Nanobody variants against the Bacillaceae UPF0342 protein CN497_20185

Target sequence: MDVNLYNMTHDFERVLRRSNEFKSLKNIYREVNADPETKKLFNKFHNLQIELQNKQMTGQKIMRDEIEEVQKIGEVVQKNEIIVRLTEAEQRMNILIMELSKIITKPLQELYGKFEER

Starting nanobody (VHH) sequence: EVQLLESGGGEVQPGGSLRLSCAASGFLFVLYSMSWYRQAPGKQREWVSYINPFGRPEYAESVKGRFTISRDNAKNTLYLQMSSLRAEDTAVYYCAKDKNVLTLSASDANLDVWGQGTLVTVKP

The site on CN497_20185 was mostly helical. In the starting design, the binder's CDR1 lay near target Gln56, Ile62 and Gln71, and CDR2 near target Gly74, Gln78 and Val84. CDR3 ran from target Gln49 and Gln53, past Phe45 and Val70, to Glu90 and Asn94. Residues are numbered sequentially along each chain, without an antibody numbering scheme. Every statement about binding here rests on a prediction, and the structures too were computed, not measured.

Step 1, Ser107Asn, was predicted to leave binding about the same. In CDR3, serine had rested against target Glu90 and Asn94. Asparagine kept those contacts, reached target Gln91 and hydrogen-bonded to the backbone of Glu90, with no evident benefit. The starting design remained the running best.

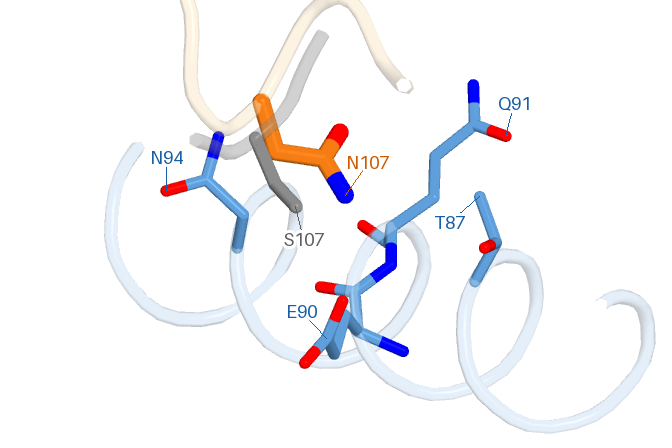
Ser107Asn, with the old side chain in gray, the new one in orange, and target Thr87, Glu90, Gln91 and Asn94 in blue. The close-ups each come from a single predicted structure, whose polar contacts are dashed; the description keeps to bonds found in a majority of the models.

Step 2, Phe54Asp + Ser105Val, was predicted to diminish binding greatly and was dropped. Phe54 in CDR2 had packed against target Phe45, Gln71, Gly74 and Gln78, whereas Ser105 in CDR3 only grazed the target. The variant could not be placed reliably. Trading an aromatic ring for a small charged group is the likelier cause, though the swaps were not separated.

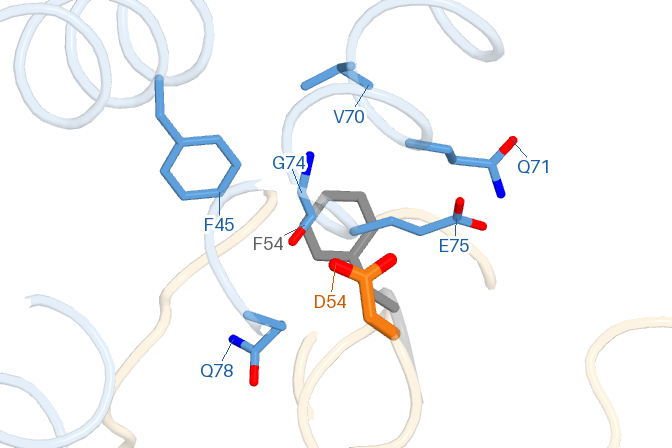
Phe54Asp among target Phe45, Val70, Gln71, Gly74 and Gln78.

In step 3, the Phe54Asp + Leu104Ser variant was predicted to bind far more weakly. Phe54 and the CDR3 residue Leu104 had both leaned on target Phe45. Making both polar probably stripped that ring of much of its nonpolar cover, but there was no dependable model to show it. Neither swap was kept.

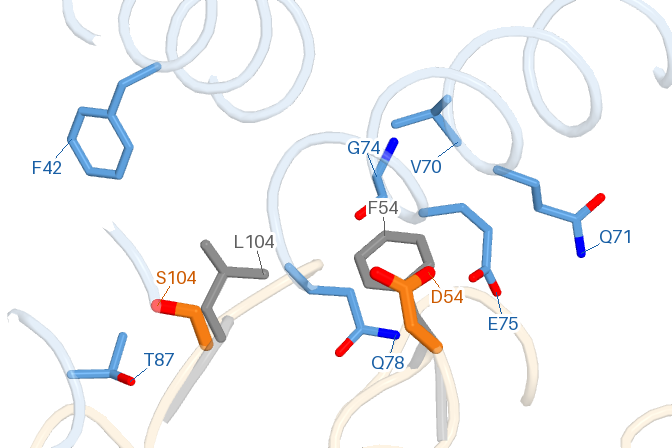
Phe54Asp + Leu104Ser laid onto the earlier design's pose, near target Phe42, Val70, Gly74, Gln78 and Thr87.

Step 4, Arg56Ser, was predicted to diminish binding sharply and was discarded. Arg56 in CDR2 had lain against target Val84, and without it the binder found no convincing pose. Serine presumably lacks the reach of arginine, although that modest contact does not fully explain so large a loss.

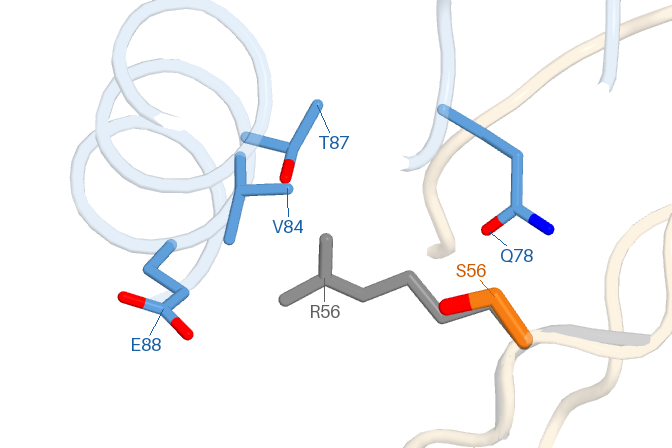
Arg56Ser laid onto the earlier design's pose, near target Gln78, Val84, Thr87 and Glu88.

Step 5, Phe54Ala + Leu102His, gave a variant predicted to bind much more weakly, so the running best stood. Leu102 in CDR3 had nestled against target Phe45, Gln49 and Val70, with its backbone hydrogen-bonded to Gln49. The variant's placement was uncertain. Both swaps removed hydrophobic partners of target Phe45, and either could have been responsible.

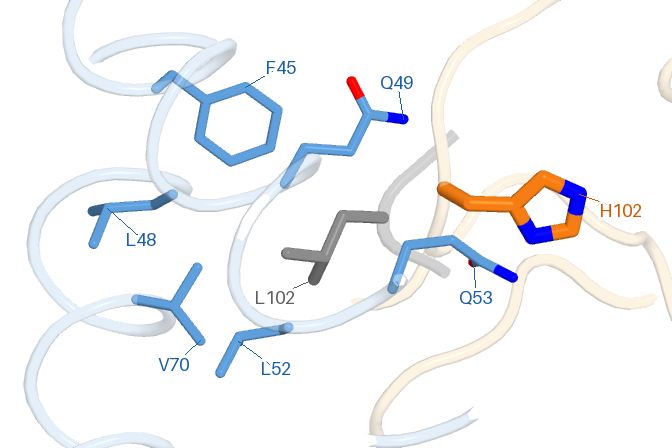
Leu102His laid onto the earlier design's pose, among target Phe45, Leu48, Gln49, Leu52, Gln53 and Val70.

Step 6, Leu102His alone, was predicted to diminish binding severely and was rejected. Even with the binder's Phe54 intact, no reliable complex emerged. A flat, polar imidazole appears to be a poor substitute for leucine between target Phe45 and Val70.

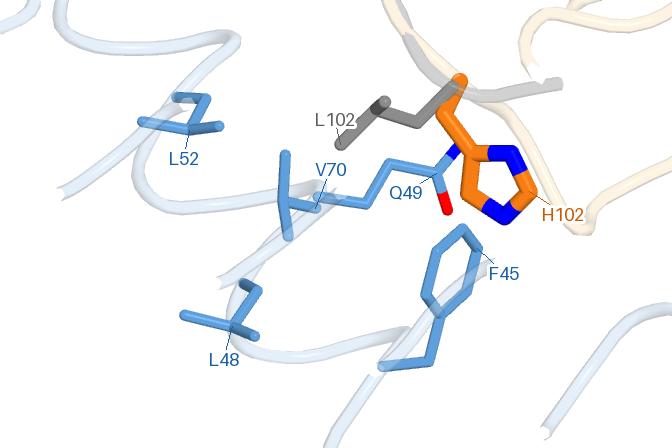
Leu102His laid onto the earlier design's pose, beside target Phe45, Leu48, Gln49, Leu52 and Val70.

Step 7, Tyr59Trp + Thr103Val, left predicted binding essentially unchanged. Tyr59 in CDR2 had just brushed target Gln91, and tryptophan made no consistent contact. In CDR3, valine skimmed target Gln49 as threonine had. Both positions seemed too peripheral for these swaps to matter, and neither was carried forward.

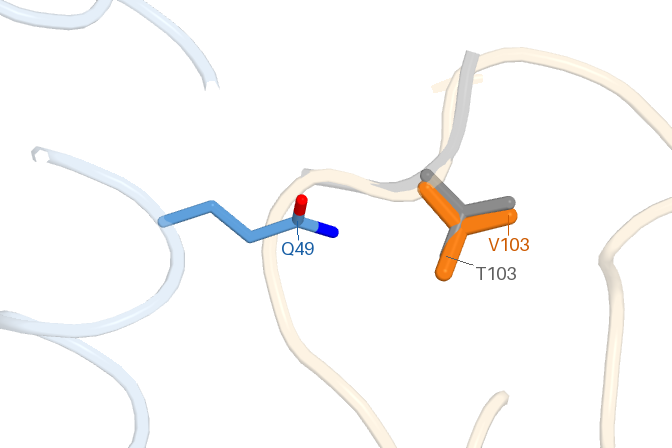
Thr103Val beside target Gln49.

With Val101His, in step 8, the nanobody was predicted to bind far more weakly, and the swap was dropped. Val101 in CDR3 had packed against target Leu52 and Gln53 while its backbone hydrogen-bonded to Gln49 and Gln53. The variant had no trustworthy pose. The larger, more polar histidine may have prevented the close approach those backbone bonds require.

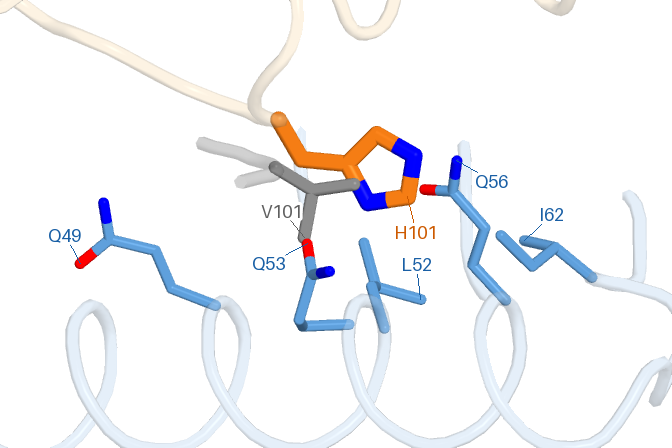
Val101His near target Gln49, Leu52, Gln53, Gln56 and Ile62.

Step 9, Val30Leu + Thr103Gln, was predicted to boost binding and became the running best. In CDR1, valine had touched target Gln71, whereas the longer leucine met Ile67, a better hydrophobic match. Binder Gln103 still only grazed target Gln49. Elsewhere, binder Leu28, Leu31 and Trp47 gained contacts with target Ile67, Val70 and Ile95, respectively. The contacts point toward improved CDR1 packing, but neither swap was tested alone.

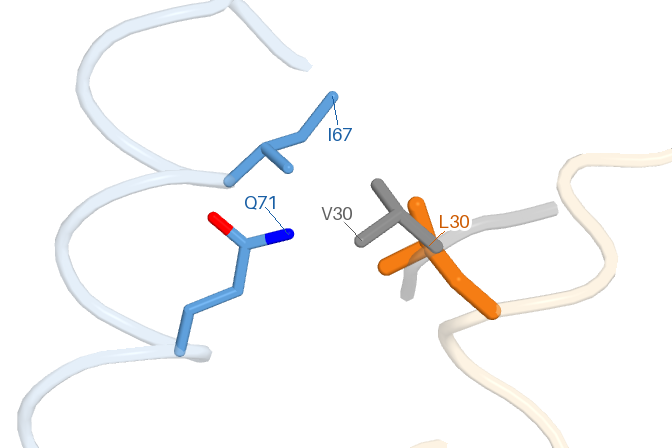
Val30Leu beside target Ile67 and Gln71.

Step 10, Leu104Ile, was predicted to diminish binding, so leucine stayed. Isoleucine retained target Phe45 and added Val84 and Thr87, but the binder shifted and, despite some new contacts, lost those just gained by its Leu28, Leu31 and Trp47. Branching nearer the backbone may have forced a local fit that cost packing elsewhere.

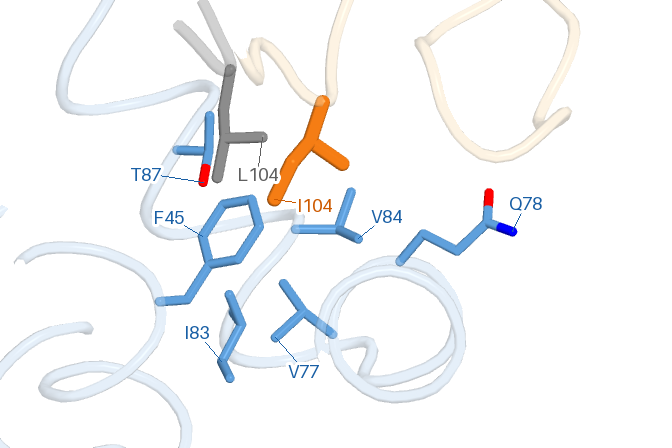
Leu104Ile among target Phe45, Val77, Ile83, Val84 and Thr87.

In step 11, Glu58Phe + Leu102Lys was predicted to diminish binding greatly and was not kept. Glu58 in CDR2 had rested on target Gln91, which phenylalanine hardly reached. Lysine left the patch around target Phe45 and Val70 for glancing contacts with Tyr29 and Glu90, and the pose moved, pulling CDR1 off target Ile67. The cost of burying a charge at binder position 102 is a plausible explanation, though Phe58 may have contributed.

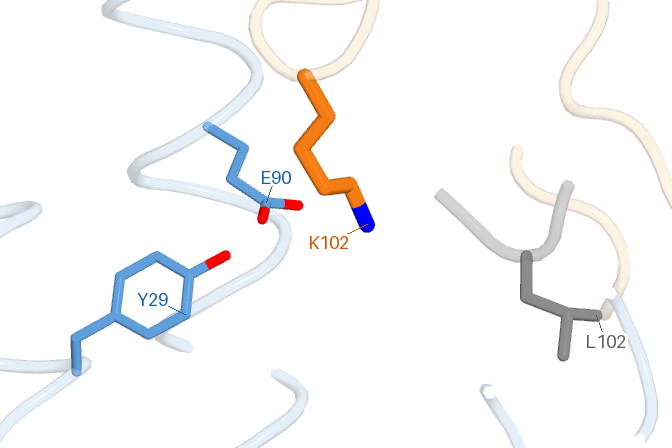
Leu102Lys, with the old binder laid onto the new pose, near target Tyr29 and Glu90.

Step 12, Leu104Arg + Ala106Val, produced a design predicted to bind much more weakly, and it was set aside. Binder Leu104 had covered target Phe45, and the backbone of Ala106 in CDR3 had hydrogen-bonded to target Asn94. No clear pose resulted. Arginine may have been too long and charged for that nonpolar spot, or valine may have crowded the backbone bond.

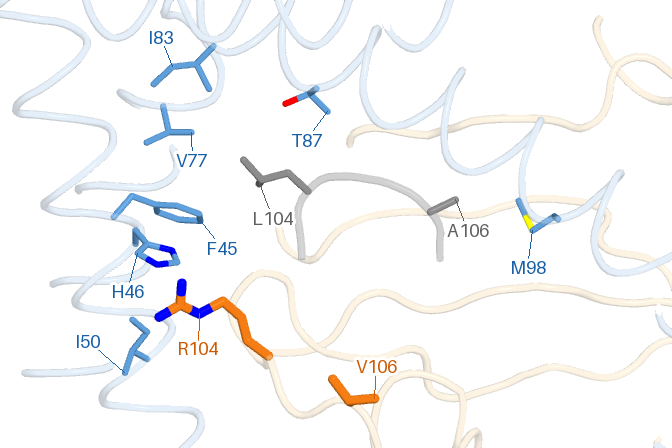
Leu104Arg + Ala106Val laid onto the earlier design's pose, near target Phe45, Val77, Ile83, Thr87 and Met98.

Step 13, Leu28Ile, made no appreciable difference to predicted binding, and the running best stood. This CDR1 leucine had touched target Ile62 and Ile67. Isoleucine held only Ile62, but binder Leu31 picked up Ile67, which perhaps compensated.

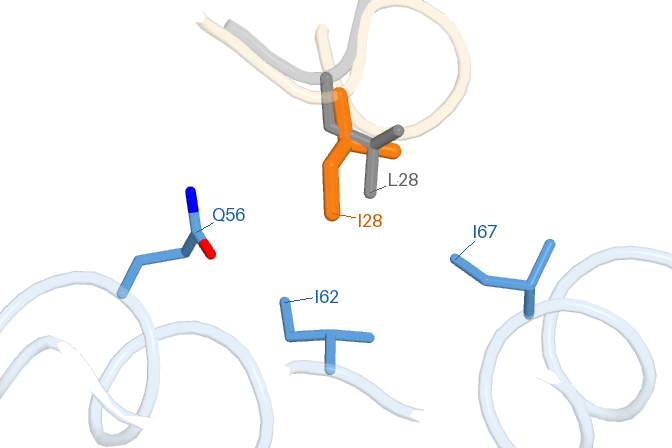
Leu28Ile beside target Gln56, Ile62 and Ile67.

In step 14, the Ser107Asn + Asp108Glu variant was predicted to bind more tightly and became the running best. Asparagine settled against target Asn94, which serine only brushed in the preceding best design. Next to it in CDR3, glutamate kept aspartate's contact with target Met98 and added a salt bridge to Lys102, plausibly through its extra methylene. Framework Arg45 and Trp47 also gained contacts with target Lys102 and Gln91, respectively. Step 1 hints that glutamate mattered more, but Ser107Asn was tested there on a different background.

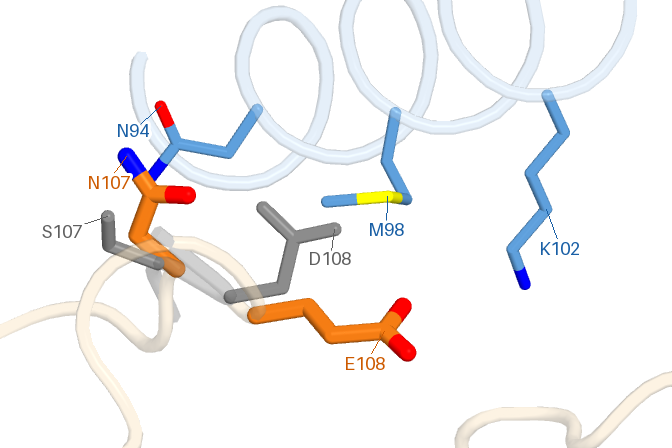
Ser107Asn + Asp108Glu beside target Asn94, Met98 and Lys102.

Step 15, Glu58Ser, was predicted to boost binding and was carried forward. Glutamate had sat close to the similarly charged target Glu88. The small, neutral serine presumably relieved that repulsion, and it hydrogen-bonded to target Gln91. Nearby, binder Ser105 and Ala106 gained packing against target Thr87 and Gln91, respectively, while Gln91 lost its contact with binder Tyr50 and its bond to the Ala106 backbone.

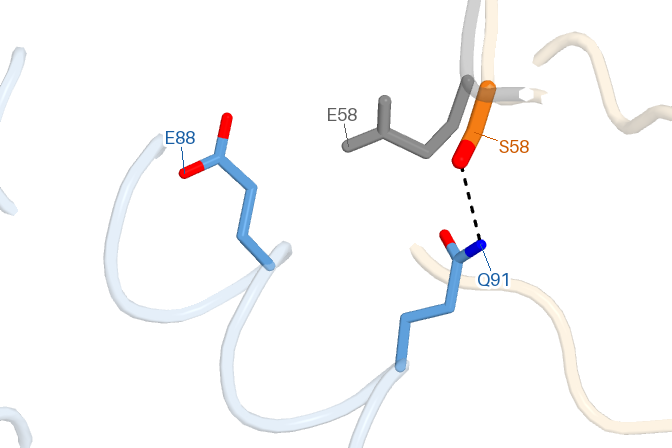
Glu58Ser beside target Glu88 and Gln91.

Step 16, Gln103His + Asn107Thr, was predicted to diminish binding sharply and was discarded. Histidine lost the faint contact with target Gln49, and threonine scarcely reached target Asn94. Hydrogen bonds from binder Asn52 and Ser58 to target Gln78 and Gln91 also disappeared, although new packing formed elsewhere. The disturbance seems to have spread to CDR2, but the small local changes do not explain the size of the loss.

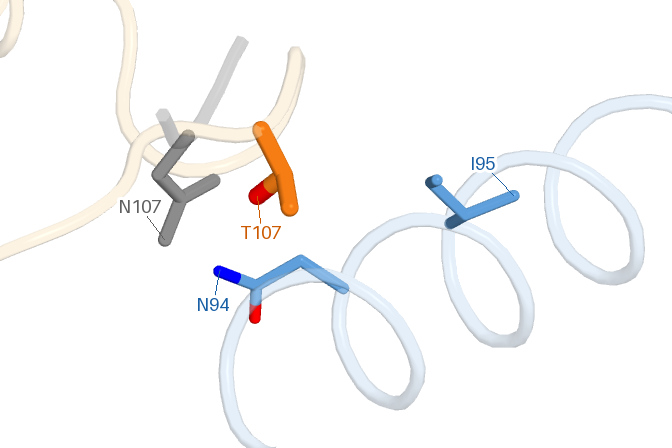
Asn107Thr beside target Asn94 and Ile95.

With Val101Pro + Leu102Phe, in step 17, the binder was predicted to bind more weakly, and neither swap was retained. Proline still lay against target Leu52 and Gln53 but lost the backbone bond to Gln53. Phenylalanine kept the backbone bond to target Gln49 and the contact with Val70, yet left Phe45 and Leu48 for Leu52 and Gln71. CDR1 also lost much of its earlier packing. A stiffer, bulkier loop probably seated less well.

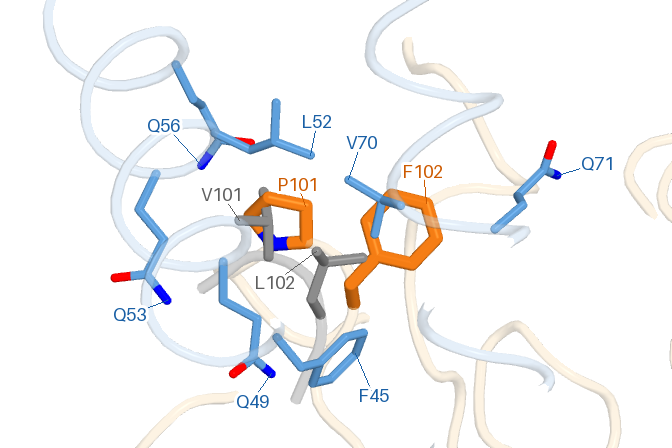
Val101Pro + Leu102Phe among target Phe45, Gln49, Leu52, Gln53, Val70 and Gln71.

Step 18, Leu102His on the current running best, was predicted to diminish binding greatly and was rejected. Histidine left target Phe45, Leu48, Gln49 and Val70 for His46. The pose shifted, and binder Val101 lost its packing against target Leu52 and its backbone bond to Gln53. The swaps kept since step 6 evidently could not make up for losing this leucine.

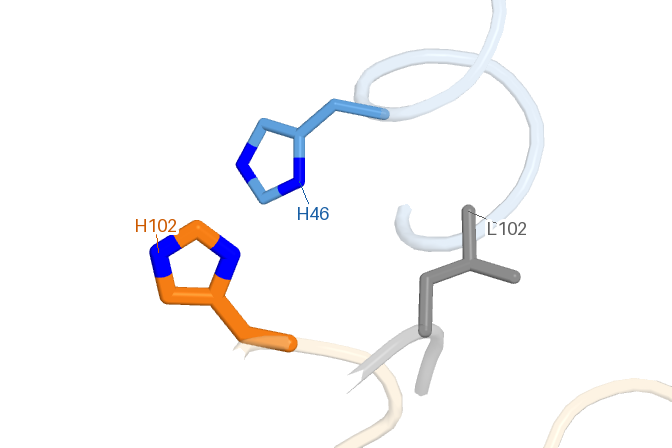
Leu102His, with the old binder laid onto the new pose, beside target His46.

The best design overall came from step 15 and carried Val30Leu + Glu58Ser + Thr103Gln + Ser107Asn + Asp108Glu. It was predicted to bind far more tightly than the start, with a confidently modelled interface.

Final sequence: EVQLLESGGGEVQPGGSLRLSCAASGFLFLLYSMSWYRQAPGKQREWVSYINPFGRPSYAESVKGRFTISRDNAKNTLYLQMSSLRAEDTAVYYCAKDKNVLQLSANEANLDVWGQGTLVTVKP

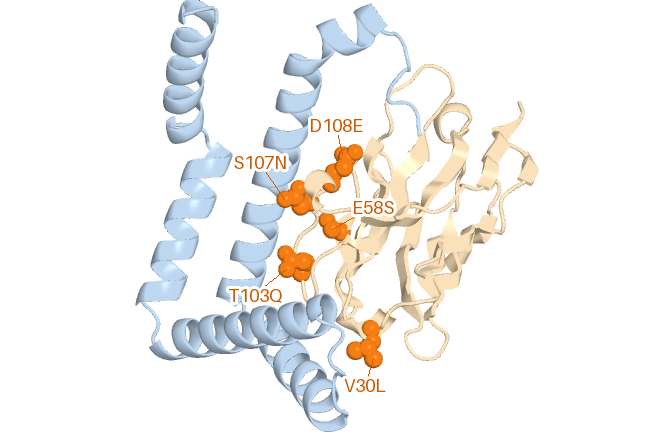
The whole final complex, with the target in pale blue, the binder in pale orange and the side chains that differ from the start as orange spheres.

The predictions favored a hydrophobic core of binder Phe54, Leu102 and Leu104 around target Phe45, flanked by a compact Val101 and by CDR3 backbone bonds to target Gln49 and Gln53. Single swaps supported valine at 101 and leucine at 102 and 104, whereas Phe54 was changed only in pairs. They also favored the long Arg56, which in the final model lay along target Gln78 and Val84 and formed a salt bridge with Glu88.

Around that core, the predictions preferred a small, neutral hydrogen-bonding residue at binder position 58. As parts of paired swaps, they favored Leu30 against target Ile67, Asn107 against target Asn94, and Glu108 within reach of target Lys102. The changes to avoid, by these predictions, were polar or charged side chains in the core, extra bulk or altered branching there, a shortened residue 56, and a negative charge beside target Glu88.